The target is a rubrerythrin diiron-binding domain-containing protein from an Aerophobetes bacterium.

Target sequence: MTEKEKLLLALKSALDLEEDFIVKLVPIYQSLVRFSELSEKEKKYVENILSIMESDSVEHKRIVESLIKKIKMEEKDGYQEDAL

Starting antibody Fv, with heavy (HC) and light (LC) chains each numbered sequentially: VH: DVQLQESGPSLVKPSQTLSLTCSVTGDSVTSDQWSWIRKFPGNRLEYMGFVRPSGSTYYNPSLKSRISITRDTSKNQYYLDLNSVTTEDTATYYCANTNFGYWGQGTLVTVSA VL: DIVLTQSPATLSVTPGNSVSLSCRASQSVIPFLHWYQQKSHESPRLLIKYDDYLQSGIPSRFSGSGSGTDFTLSINSVETEDFGMYFCQQDRSKNYTFGGGTKLEIK

The two are predicted to dock like this:
């Protein structure tokens, strides 16, 4: 496997982790909070924290996708002539 | 060089468990992600699942209640168990590594009464 | 699930001519689209990874291209050894899927 292929594989694994958190774990924790014995104020507080964590994961996913695109488009060229 | 070889029964009765072995040479069964794929009559390929170096697994949702992928590090093998088979499970079964650059030769399993 | 639709189902070609095989994804998978060849009684053979990365030992007459949801495998000057089945496959999601295949046969 080339170095580019190794990087793409690793970044795909990072995408999978972010997607698992967003799609699987956040809904589980939201359900646990909804049916808990916490007060409604405490439920709202925890639900707001989960929303922030979900937004962070969405942003992480976007950053990883941008890196994948940059690596895929990057050409290895030993004759770089754009410097100075 | 990595080599993969499937082995197991060629005929299984309905409602039984289909059990296959993949023997790995040239690499450790704990150093890569190892997969099972099957090809139905009519040339349709279906990805079944994998086992990671950590030992964690992922299974195709269409099979999730019936499939198990395990491994034996002392024999350098990994396994497929597919429970409660029907004639629709008749296929050629392949083992393959993470990037699908190495495949076994495939083993045809027929499910018939 | 991400559905991959390959067309045509069968493509007849005279050796020496060039062909293009299509794979369309139900949602964007770029660059996580890969191409395989499978000849009769053989295991699938990886041709191209990540849309257009030609694999080691694969003849340069094979090339891949694509954008978003539409992908093409091109074979310049088809040789008799190229006849067989061709599959696209995606691993953008953990539920990997394959296309239905295109059979390349002699005209």
């Amino acid at each position: 496997m080339t170095e580019k292929e190794k990087l793409l594989l690793a970044l795909k694994s990072a995408l999978d982790l972010e997607e698992d958190f967003i799609v699987k774990l956040v809904p589980i924790y939201q359900s646990l909070v909804r049916f808990s014995e916490l007060s409604e104020k405490e439920k709202k507080y925890v639900e707001n924290i989960l929303s922030i964590m979900e937004s962070d994961s969405v942003e992480h996913k976007r950053i990883v996708e941008s890196l994948i695109k940059k690596i895929k488009m990057e050409e290895k060229d030993g004759y770089q002539e754009d410097a100075l | 060089d990595v080599q993969l070889q499937e082995s197991g029964p060629s005929l299984v009765k309905p409602s039984q468990t289909l059990s296959l072995t993949c023997s790995v040479t040239g690499d450790s069964v704990t150093s890569d992600q190892w997969s099972w794929i099957r090809k139905f009559p009519g040339n349709r390929l279906e990805y079944m699942g994998f086992v990671r170096p950590s030992g964690s697994t992922y299974y195709n949702p269409s099979l999730k209640s019936r499939i198990s992928i395990t491994r034996d590090t002392s024999k350098n093998q990994y396994y497929l168990d597919l429970n409660s088979v029907t004639t629709e499970d008749t296929a050629t079964y392949y083992c393959a590594n993470t990037n699908f650059g190495y495949w076994g030769q495939g083993t045809l399993v027929t499910v018939s009464a | 699930d991400i559905v991959l639709t390959q067309s045509p189902a069968t493509l007849s070609v005279t050796p020496g001519n060039s062909v293009s095989l299509s794979c369309r994804a139900s949602q964007s998978v770029i660059p996580f689209l890969h191409w395989y060849q499978q000849k009769s009684h053989e295991s699938p053979r990886l041709l191209i990874k990540y849309d257009d990365y030609l694999q080691s030992g694969i003849p340069s007459r094979f090339s891949g291209s694509g954008s978003g949801t539409d992908f093409t495998l091109s074979i310049n000057s088809v040789e008799t050894e190229d006849f067989g089945m061709y599959f696209c496959q995606q691993d953008r999601s953990k539920n990997y899927t394959f296309g239905g295949g295109t059979k390349l046969e002699i005209k």

All structures here are computed, and every verdict on binding comes from a prediction of the interface rather than a measurement.

The first variant carries HC p.Phe100Tyr, in CDR-H3, and predicted binding is greatly improved. Phenylalanine has no stable partner, whereas tyrosine lies against target Met1. Elsewhere, HC Arg52 gains a salt bridge to target Asp16, and HC Asn99 meets target Leu9. The added hydroxyl may suit a partly exposed position and help the heavy chain settle. The mutation is kept.

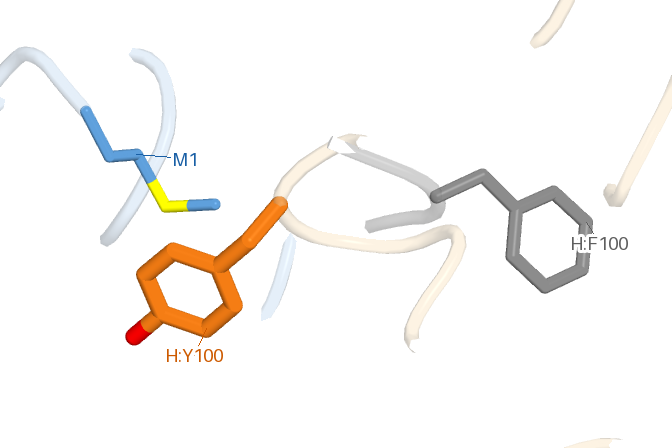
HC p.Phe100Tyr beside target Met1, with the old side chain gray, the new one orange and target residues blue. In every panel, a dashed line is a polar contact in that particular model; the text counts only contacts that most of the models share.

With LC p.Pro31Val, in CDR-L1, predicted binding is essentially unchanged. Proline touches target Ile68 and Lys72, while valine touches only Lys72. Either small nonpolar residue seems acceptable, and proline stays.

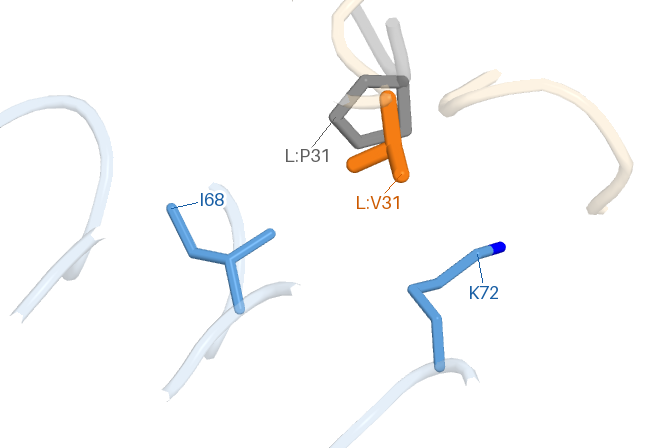
LC p.Pro31Val with target Ile68 and Lys72.

Combining HC p.Asn99Tyr with LC p.Tyr50Val, p.Arg92Met and p.Lys94Arg gives a variant that scores far below the best design so far. The model cannot place it reliably, so only the old contacts can guide us. LC Tyr50 rests on target Glu5 and Leu8, and LC Arg92 pairs with target Glu19 and Glu65. Losing the ring or the charge could matter, but the effects cannot be separated.

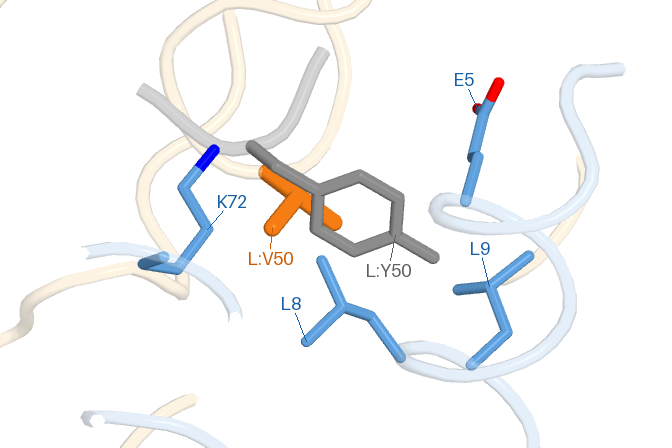
LC p.Tyr50Val with target Glu5, Leu8, Leu9 and Lys72.

On its own, LC p.Lys94Arg, in CDR-L3, is predicted to impair binding. Both residues form a salt bridge with target Asp20 and sit near the like charge of target Lys24, but packing moves from target Asp16 to Asp20. The broader guanidinium group may fit these surroundings less well, and lysine is retained.

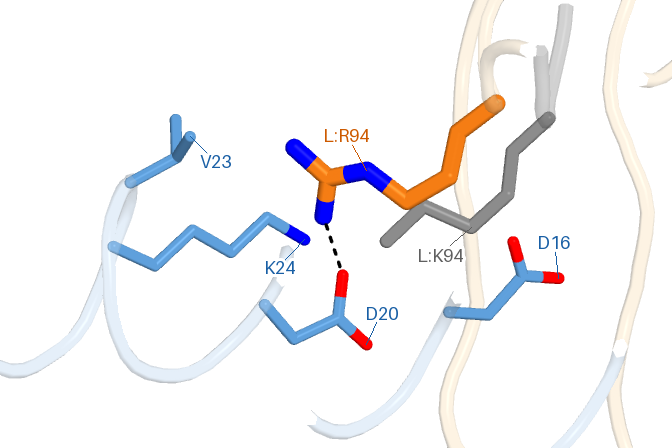
LC p.Lys94Arg with target Asp16, Asp20, Val23 and Lys24.

LC p.Phe32Gln, in CDR-L1, makes the antibody much less likely to bind, by the model. The phenyl ring lies against target Lys12 and Ile68, and with glutamine no dependable complex emerges. A flexible polar amide is probably a poor substitute for a flat surface that covers isoleucine and the hydrocarbon stem of lysine.

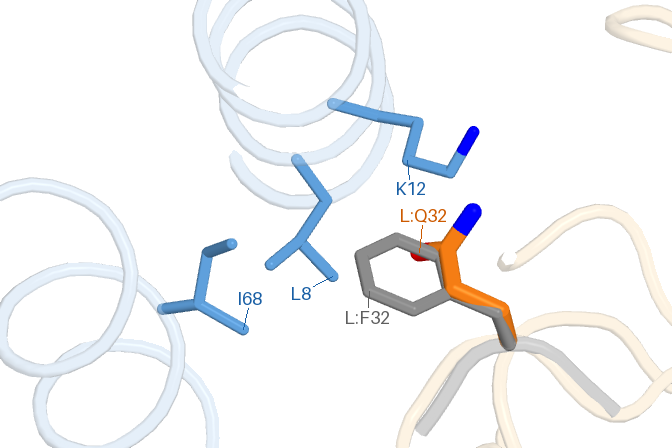
LC p.Phe32Gln with target Leu8, Lys12 and Ile68.

The next variant joins HC p.Tyr100Leu to LC p.Pro31Ser, p.Tyr53Phe and p.Arg92Lys, and is far inferior by the score. HC Leu100 still reaches target Met1, and LC Phe53 keeps the tyrosine's packing while adding target Glu75. However, LC Ser31 loses target Ile68, and LC Lys92 only grazes the target, without arginine's salt bridges to Glu19 and Glu65. Conserving a charge does not guarantee conserving its partners, although no single mutation can be blamed.

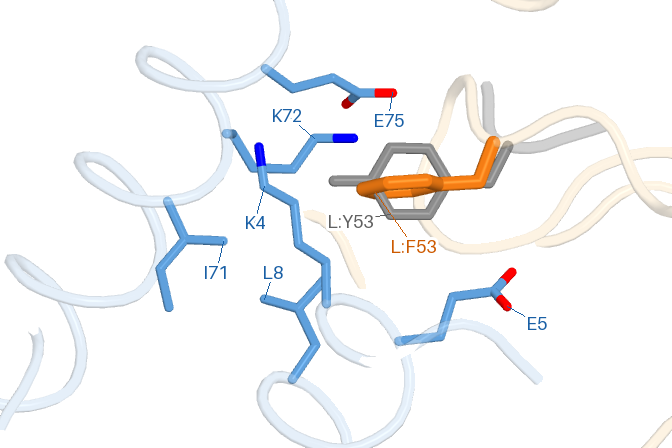
LC p.Tyr53Phe with target Lys4, Glu5, Leu8, Lys72 and Glu75.

When HC p.Arg52Tyr and p.Asn99Asp accompany LC p.Tyr53Phe and p.Arg92Lys, predicted binding is sharply reduced. HC Asp99 and LC Phe53 preserve the earlier packing. HC Tyr52, being neutral, cannot keep the salt bridge to target Asp16, and LC Lys92 again fails to pair with the target's acids. Lost charge pairing is a plausible explanation.

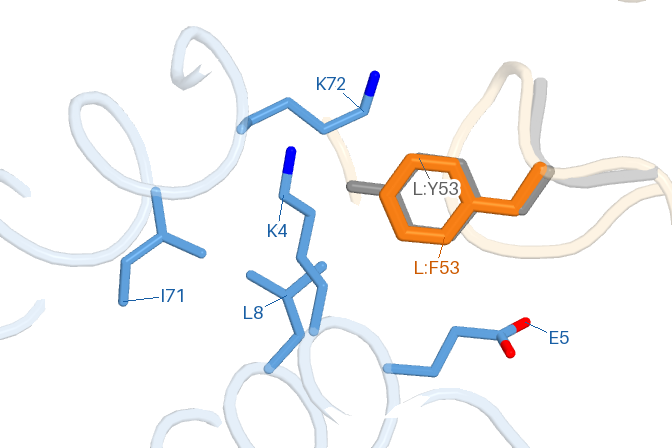
LC p.Tyr53Phe with target Lys4, Glu5, Leu8, Ile71 and Lys72.

HC p.Tyr100Arg scores about level with the best design so far. Arginine leans on target Met1 as tyrosine does, which suggests that a long side chain with a polar tip can serve without being aromatic. Tyrosine remains in place.

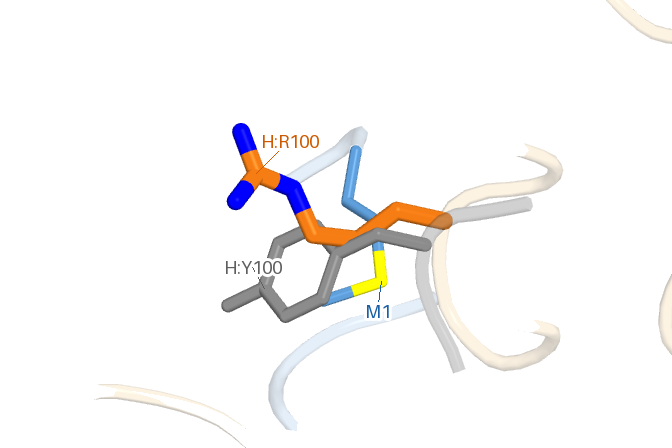
HC p.Tyr100Arg beside target Met1.

Together, HC p.Arg52Pro, p.Asn99Gly and p.Tyr100Arg and LC p.Phe32Ile are predicted to impair binding severely. The variant has no trustworthy placement on the target. It lacks the charge that meets target Asp16 and the ring that covers target Lys12 and Ile68, and proline and glycine may also reshape the heavy-chain loops. HC Arg100, tolerated alone, is the least likely cause.

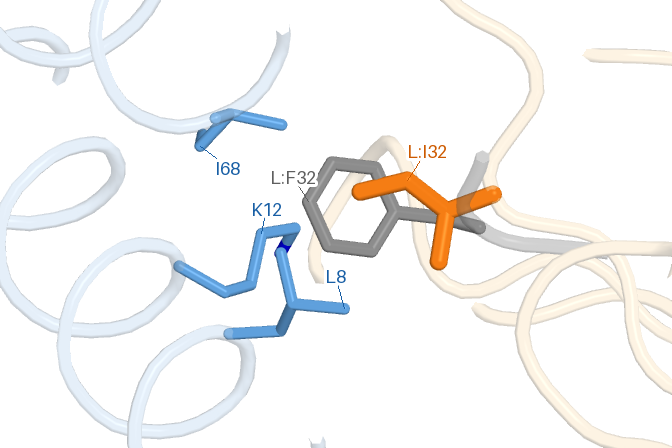
LC p.Phe32Ile with target Leu8, Lys12 and Ile68.

LC p.Asp52Glu, in CDR-L2, scores below the best design so far. The longer acid keeps the salt bridge to target Lys72 but approaches the like charge of target Glu75. Lys72 gains contacts with LC Ile30 and Asp51 while losing those with LC Tyr50 and Tyr53. This rearrangement, perhaps together with repulsion, may account for the cost of one extra methylene.

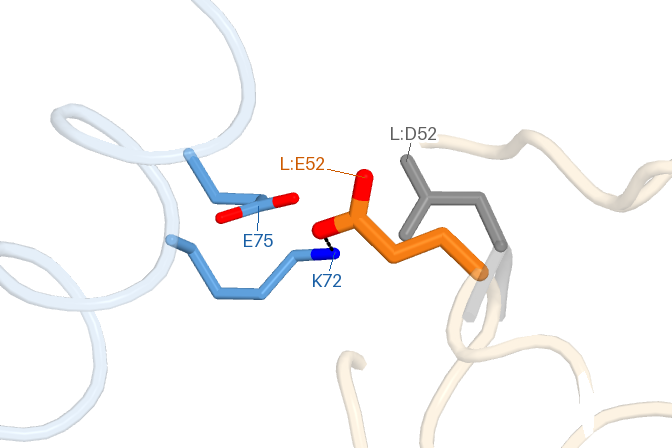
LC p.Asp52Glu with target Lys72 and Glu75.

A variant with LC p.Gln55Met, p.Arg92Ile and p.Ser93Asn is much less likely to bind, by the model. LC Met55 trades a hydrogen bond to target Glu5 for packing against Glu5 and Leu9. LC Ile92 loses arginine's salt bridges and makes a backbone hydrogen bond to target Lys61 instead of Lys12, while LC Asn93 finds no lasting partner. The whole antibody shifts, and its new contacts apparently fail to compensate.

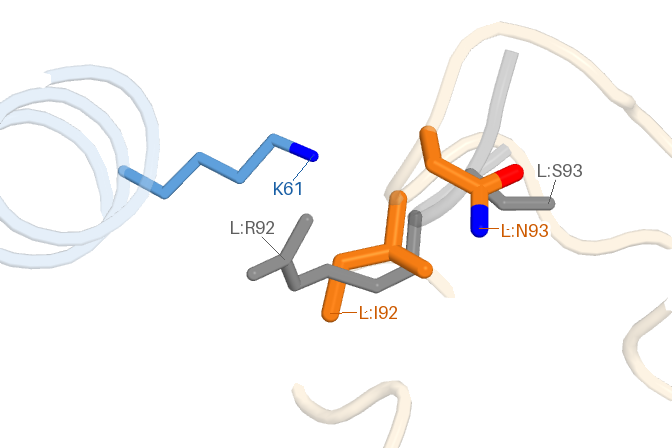
LC p.Arg92Ile and p.Ser93Asn with target Lys61.

Next come HC p.Ser56Ile with LC p.Phe32Trp and p.Lys94Arg, and predicted binding is improved. In CDR-H2, HC Ile56 reaches target Asp20 and Lys24, where serine has no regular contact. The larger ring of LC Trp32 adds target Leu8 to Lys12 and Ile68. LC Arg94 touches target Val23 and takes over the salt bridge to target Glu19 from LC Arg92. Since Arg94 is unfavorable alone, the gain probably comes from the added nonpolar packing or from the combination. All three mutations are carried forward.

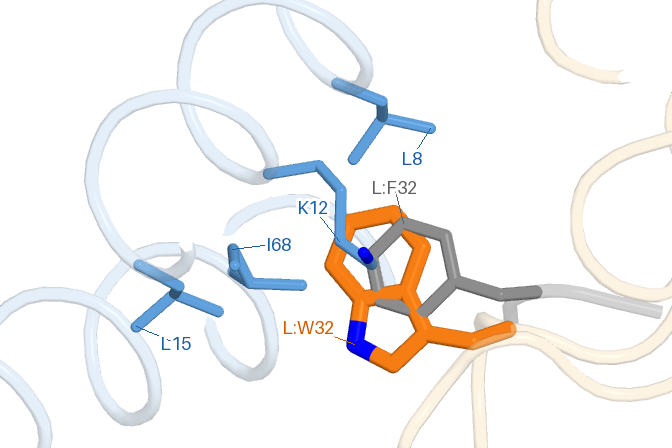
LC p.Phe32Trp with target Leu8, Lys12, Leu15 and Ile68.

On this background, HC p.Ile56Gly with LC p.Asp52Ser, p.Gln55Glu and p.Arg94Lys is far inferior by the score. Glycine gives up the isoleucine's packing, and neighboring HC Thr57 and Tyr58 lose hydrogen bonds to target Lys24 and Asp20, respectively. LC Ser52 offers target Lys72 a hydrogen bond in place of a salt bridge. LC Glu55 sits near target Glu5 and LC Lys94 near target Lys24, so repulsion may compound these losses.

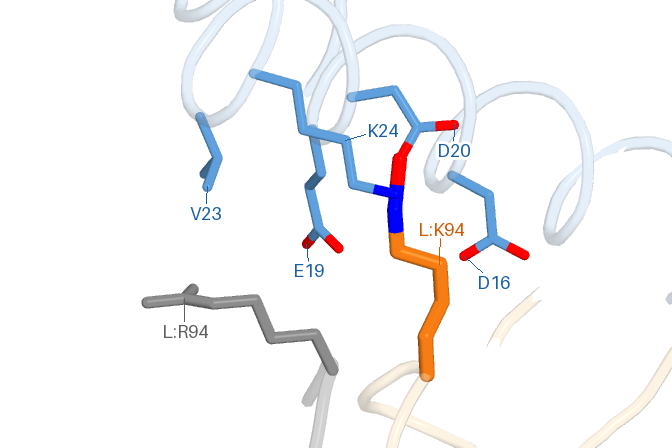
LC p.Arg94Lys with target Asp16, Glu19, Asp20, Val23 and Lys24.

With HC p.Asn99Lys and LC p.Trp32Asp, p.Tyr53Asp and p.Asp91Trp, predicted binding is greatly reduced. The modelled complex is too uncertain to read. The rings of LC Trp32 and Tyr53 both cover target Leu8, and small acids would be poor partners for that nonpolar surface. Tryptophan might also crowd the site where LC Asp91 makes a backbone hydrogen bond with target Lys12.

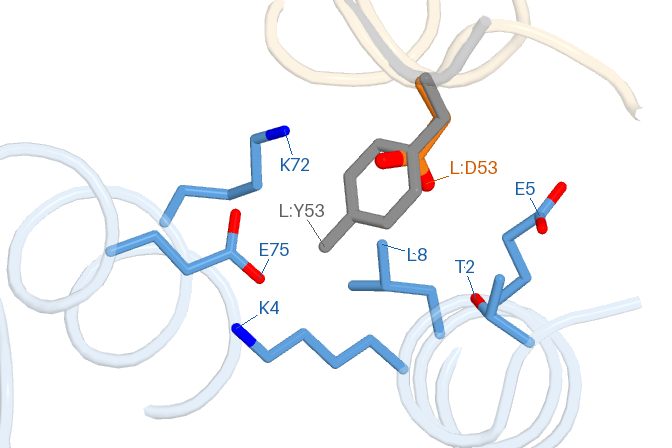
LC p.Tyr53Asp with target Lys4, Glu5, Leu8 and Glu75.

HC p.Thr57Glu plus LC p.Tyr50Glu, p.Tyr53Arg and p.Tyr96Thr scores far below the best design so far. Again the model finds no convincing arrangement. Charged side chains replace the CDR-L2 rings that lie over target Glu5 and Leu8, and LC Glu50 could repel Glu5. The other mutations may contribute too.

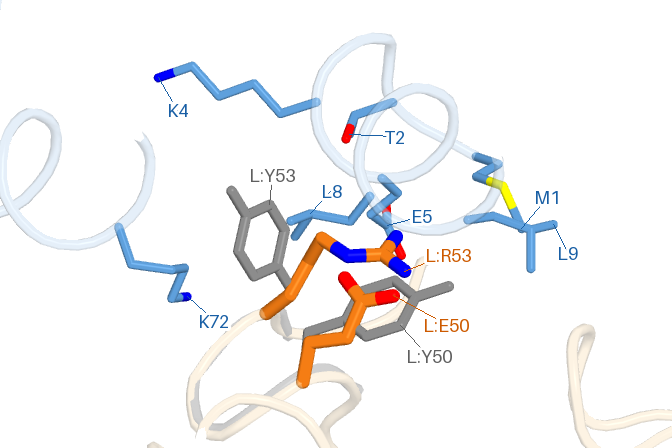
LC p.Tyr53Arg and p.Tyr50Glu with target Lys4, Glu5, Leu8, Leu9 and Lys72.

The combination of HC p.Asn99Tyr with LC p.Trp32Phe and p.Gln55Glu is predicted to impair binding. HC Tyr99 adds hydrogen bonds to target Lys12 and Asp16, and LC Phe32 touches target Leu15 instead of Leu8. LC Glu55 replaces a hydrogen bond to target Glu5 with a meeting of negative charges. That repulsion or the smaller ring may outweigh the new bonds.

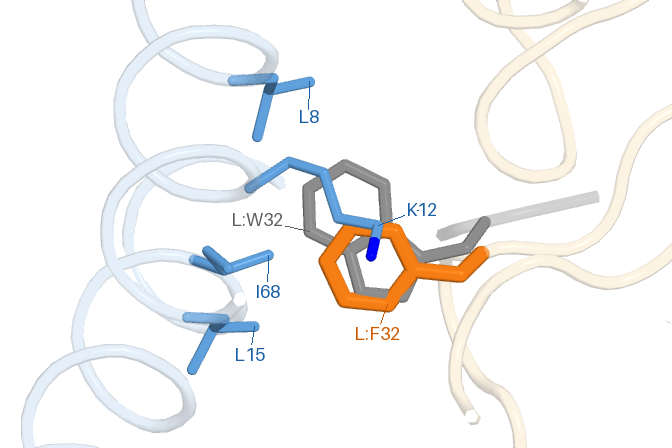
LC p.Trp32Phe with target Leu8, Lys12, Leu15 and Ile68.

HC p.Arg52Lys, in CDR-H2, is inferior by the score. Arginine bridges target Asp16 and Asp20, whereas lysine pairs only with Asp16. HC Ile56 also loses its packing, and HC Thr57 its backbone hydrogen bond to target Lys24. The forked guanidinium group probably spans the acids and holds the loop against the helix in a way that a single amine cannot.

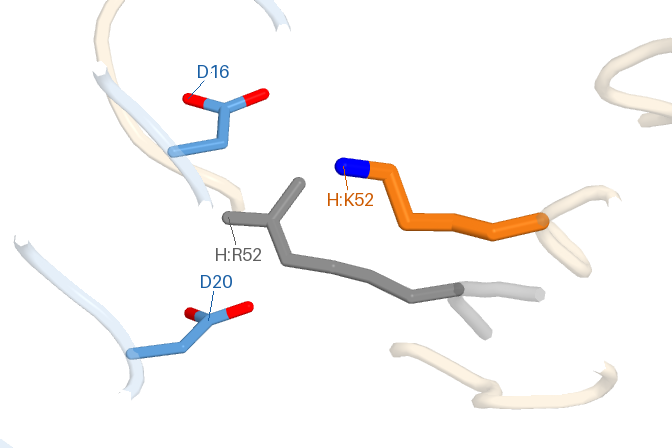
HC p.Arg52Lys with target Asp16 and Asp20.

A variant bearing HC p.Asn99Gln and LC p.Pro31Val, p.Tyr53His and p.Arg92Asn scores above the best design so far and replaces it. The mutated residues do not explain why: HC Gln99 only brushes target Leu9, LC Val31 matches proline's contacts, LC His53 retains only target Glu5, and LC Asn92 loses the salt bridge to target Glu65. The benefit may be indirect, since LC Ile30 now meets target Glu65, LC Trp32 reaches target Leu15 and LC Asp51 pairs with target Lys72, although LC Tyr50 loses its backbone hydrogen bond to that lysine.

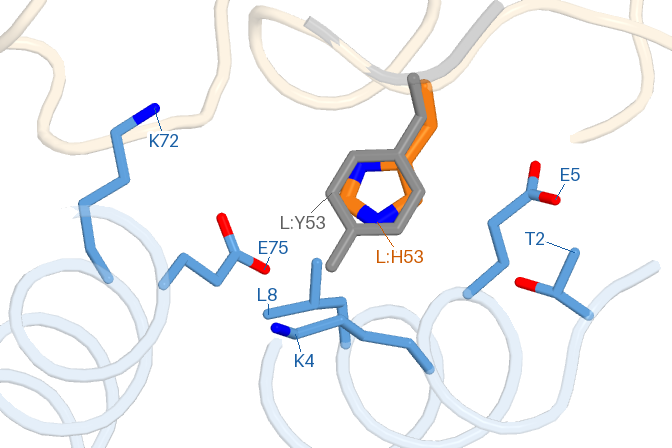
LC p.Tyr53His with target Lys4, Glu5, Leu8, Lys72 and Glu75.

This variant is the best overall, with predicted binding greatly improved over the start. It carries HC p.Ser56Ile, p.Asn99Gln and p.Phe100Tyr, and LC p.Pro31Val, p.Phe32Trp, p.Tyr53His, p.Arg92Asn and p.Lys94Arg.

Final sequence: VH: DVQLQESGPSLVKPSQTLSLTCSVTGDSVTSDQWSWIRKFPGNRLEYMGFVRPSGITYYNPSLKSRISITRDTSKNQYYLDLNSVTTEDTATYYCANTQYGYWGQGTLVTVSA VL: DIVLTQSPATLSVTPGNSVSLSCRASQSVIVWLHWYQQKSHESPRLLIKYDDHLQSGIPSRFSGSGSGTDFTLSINSVETEDFGMYFCQQDNSRNYTFGGGTKLEIK

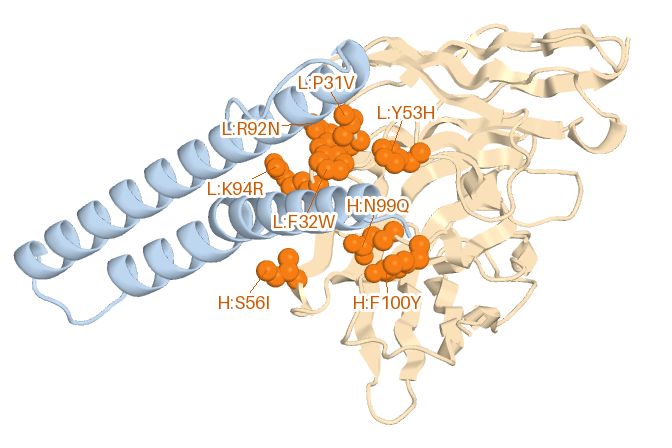
The final complex, with the target pale blue, the binder pale orange and side chains that differ from the start as orange spheres.

The predictions favor a binder that covers this helical target's nonpolar patch with rings and matches the charges around it. LC position 32 calls for an aromatic residue, tryptophan in the best design, over target Leu8, Lys12, Leu15 and Ile68, with LC Tyr50 alongside on target Glu5 and Leu8. At HC position 100, tyrosine or arginine suits target Met1.

Among the charges, the model prefers HC Arg52 against target Asp16 and Asp20, the short LC Asp52 against target Lys72 and, judging from combined mutations, neutral LC Gln55 beside target Glu5. HC Ile56 on target Asp20 and Lys24, and LC Arg94 on target Glu19, are supported as a set with LC Trp32. LC position 31 accepts proline or valine, and LC Tyr53 and Arg92 are replaceable in at least one combination.

The predictions argue against removing the light-chain rings around target Leu8, bringing more negative charge toward target Glu5 or Glu75, and treating lysine and arginine, or aspartate and glutamate, as interchangeable.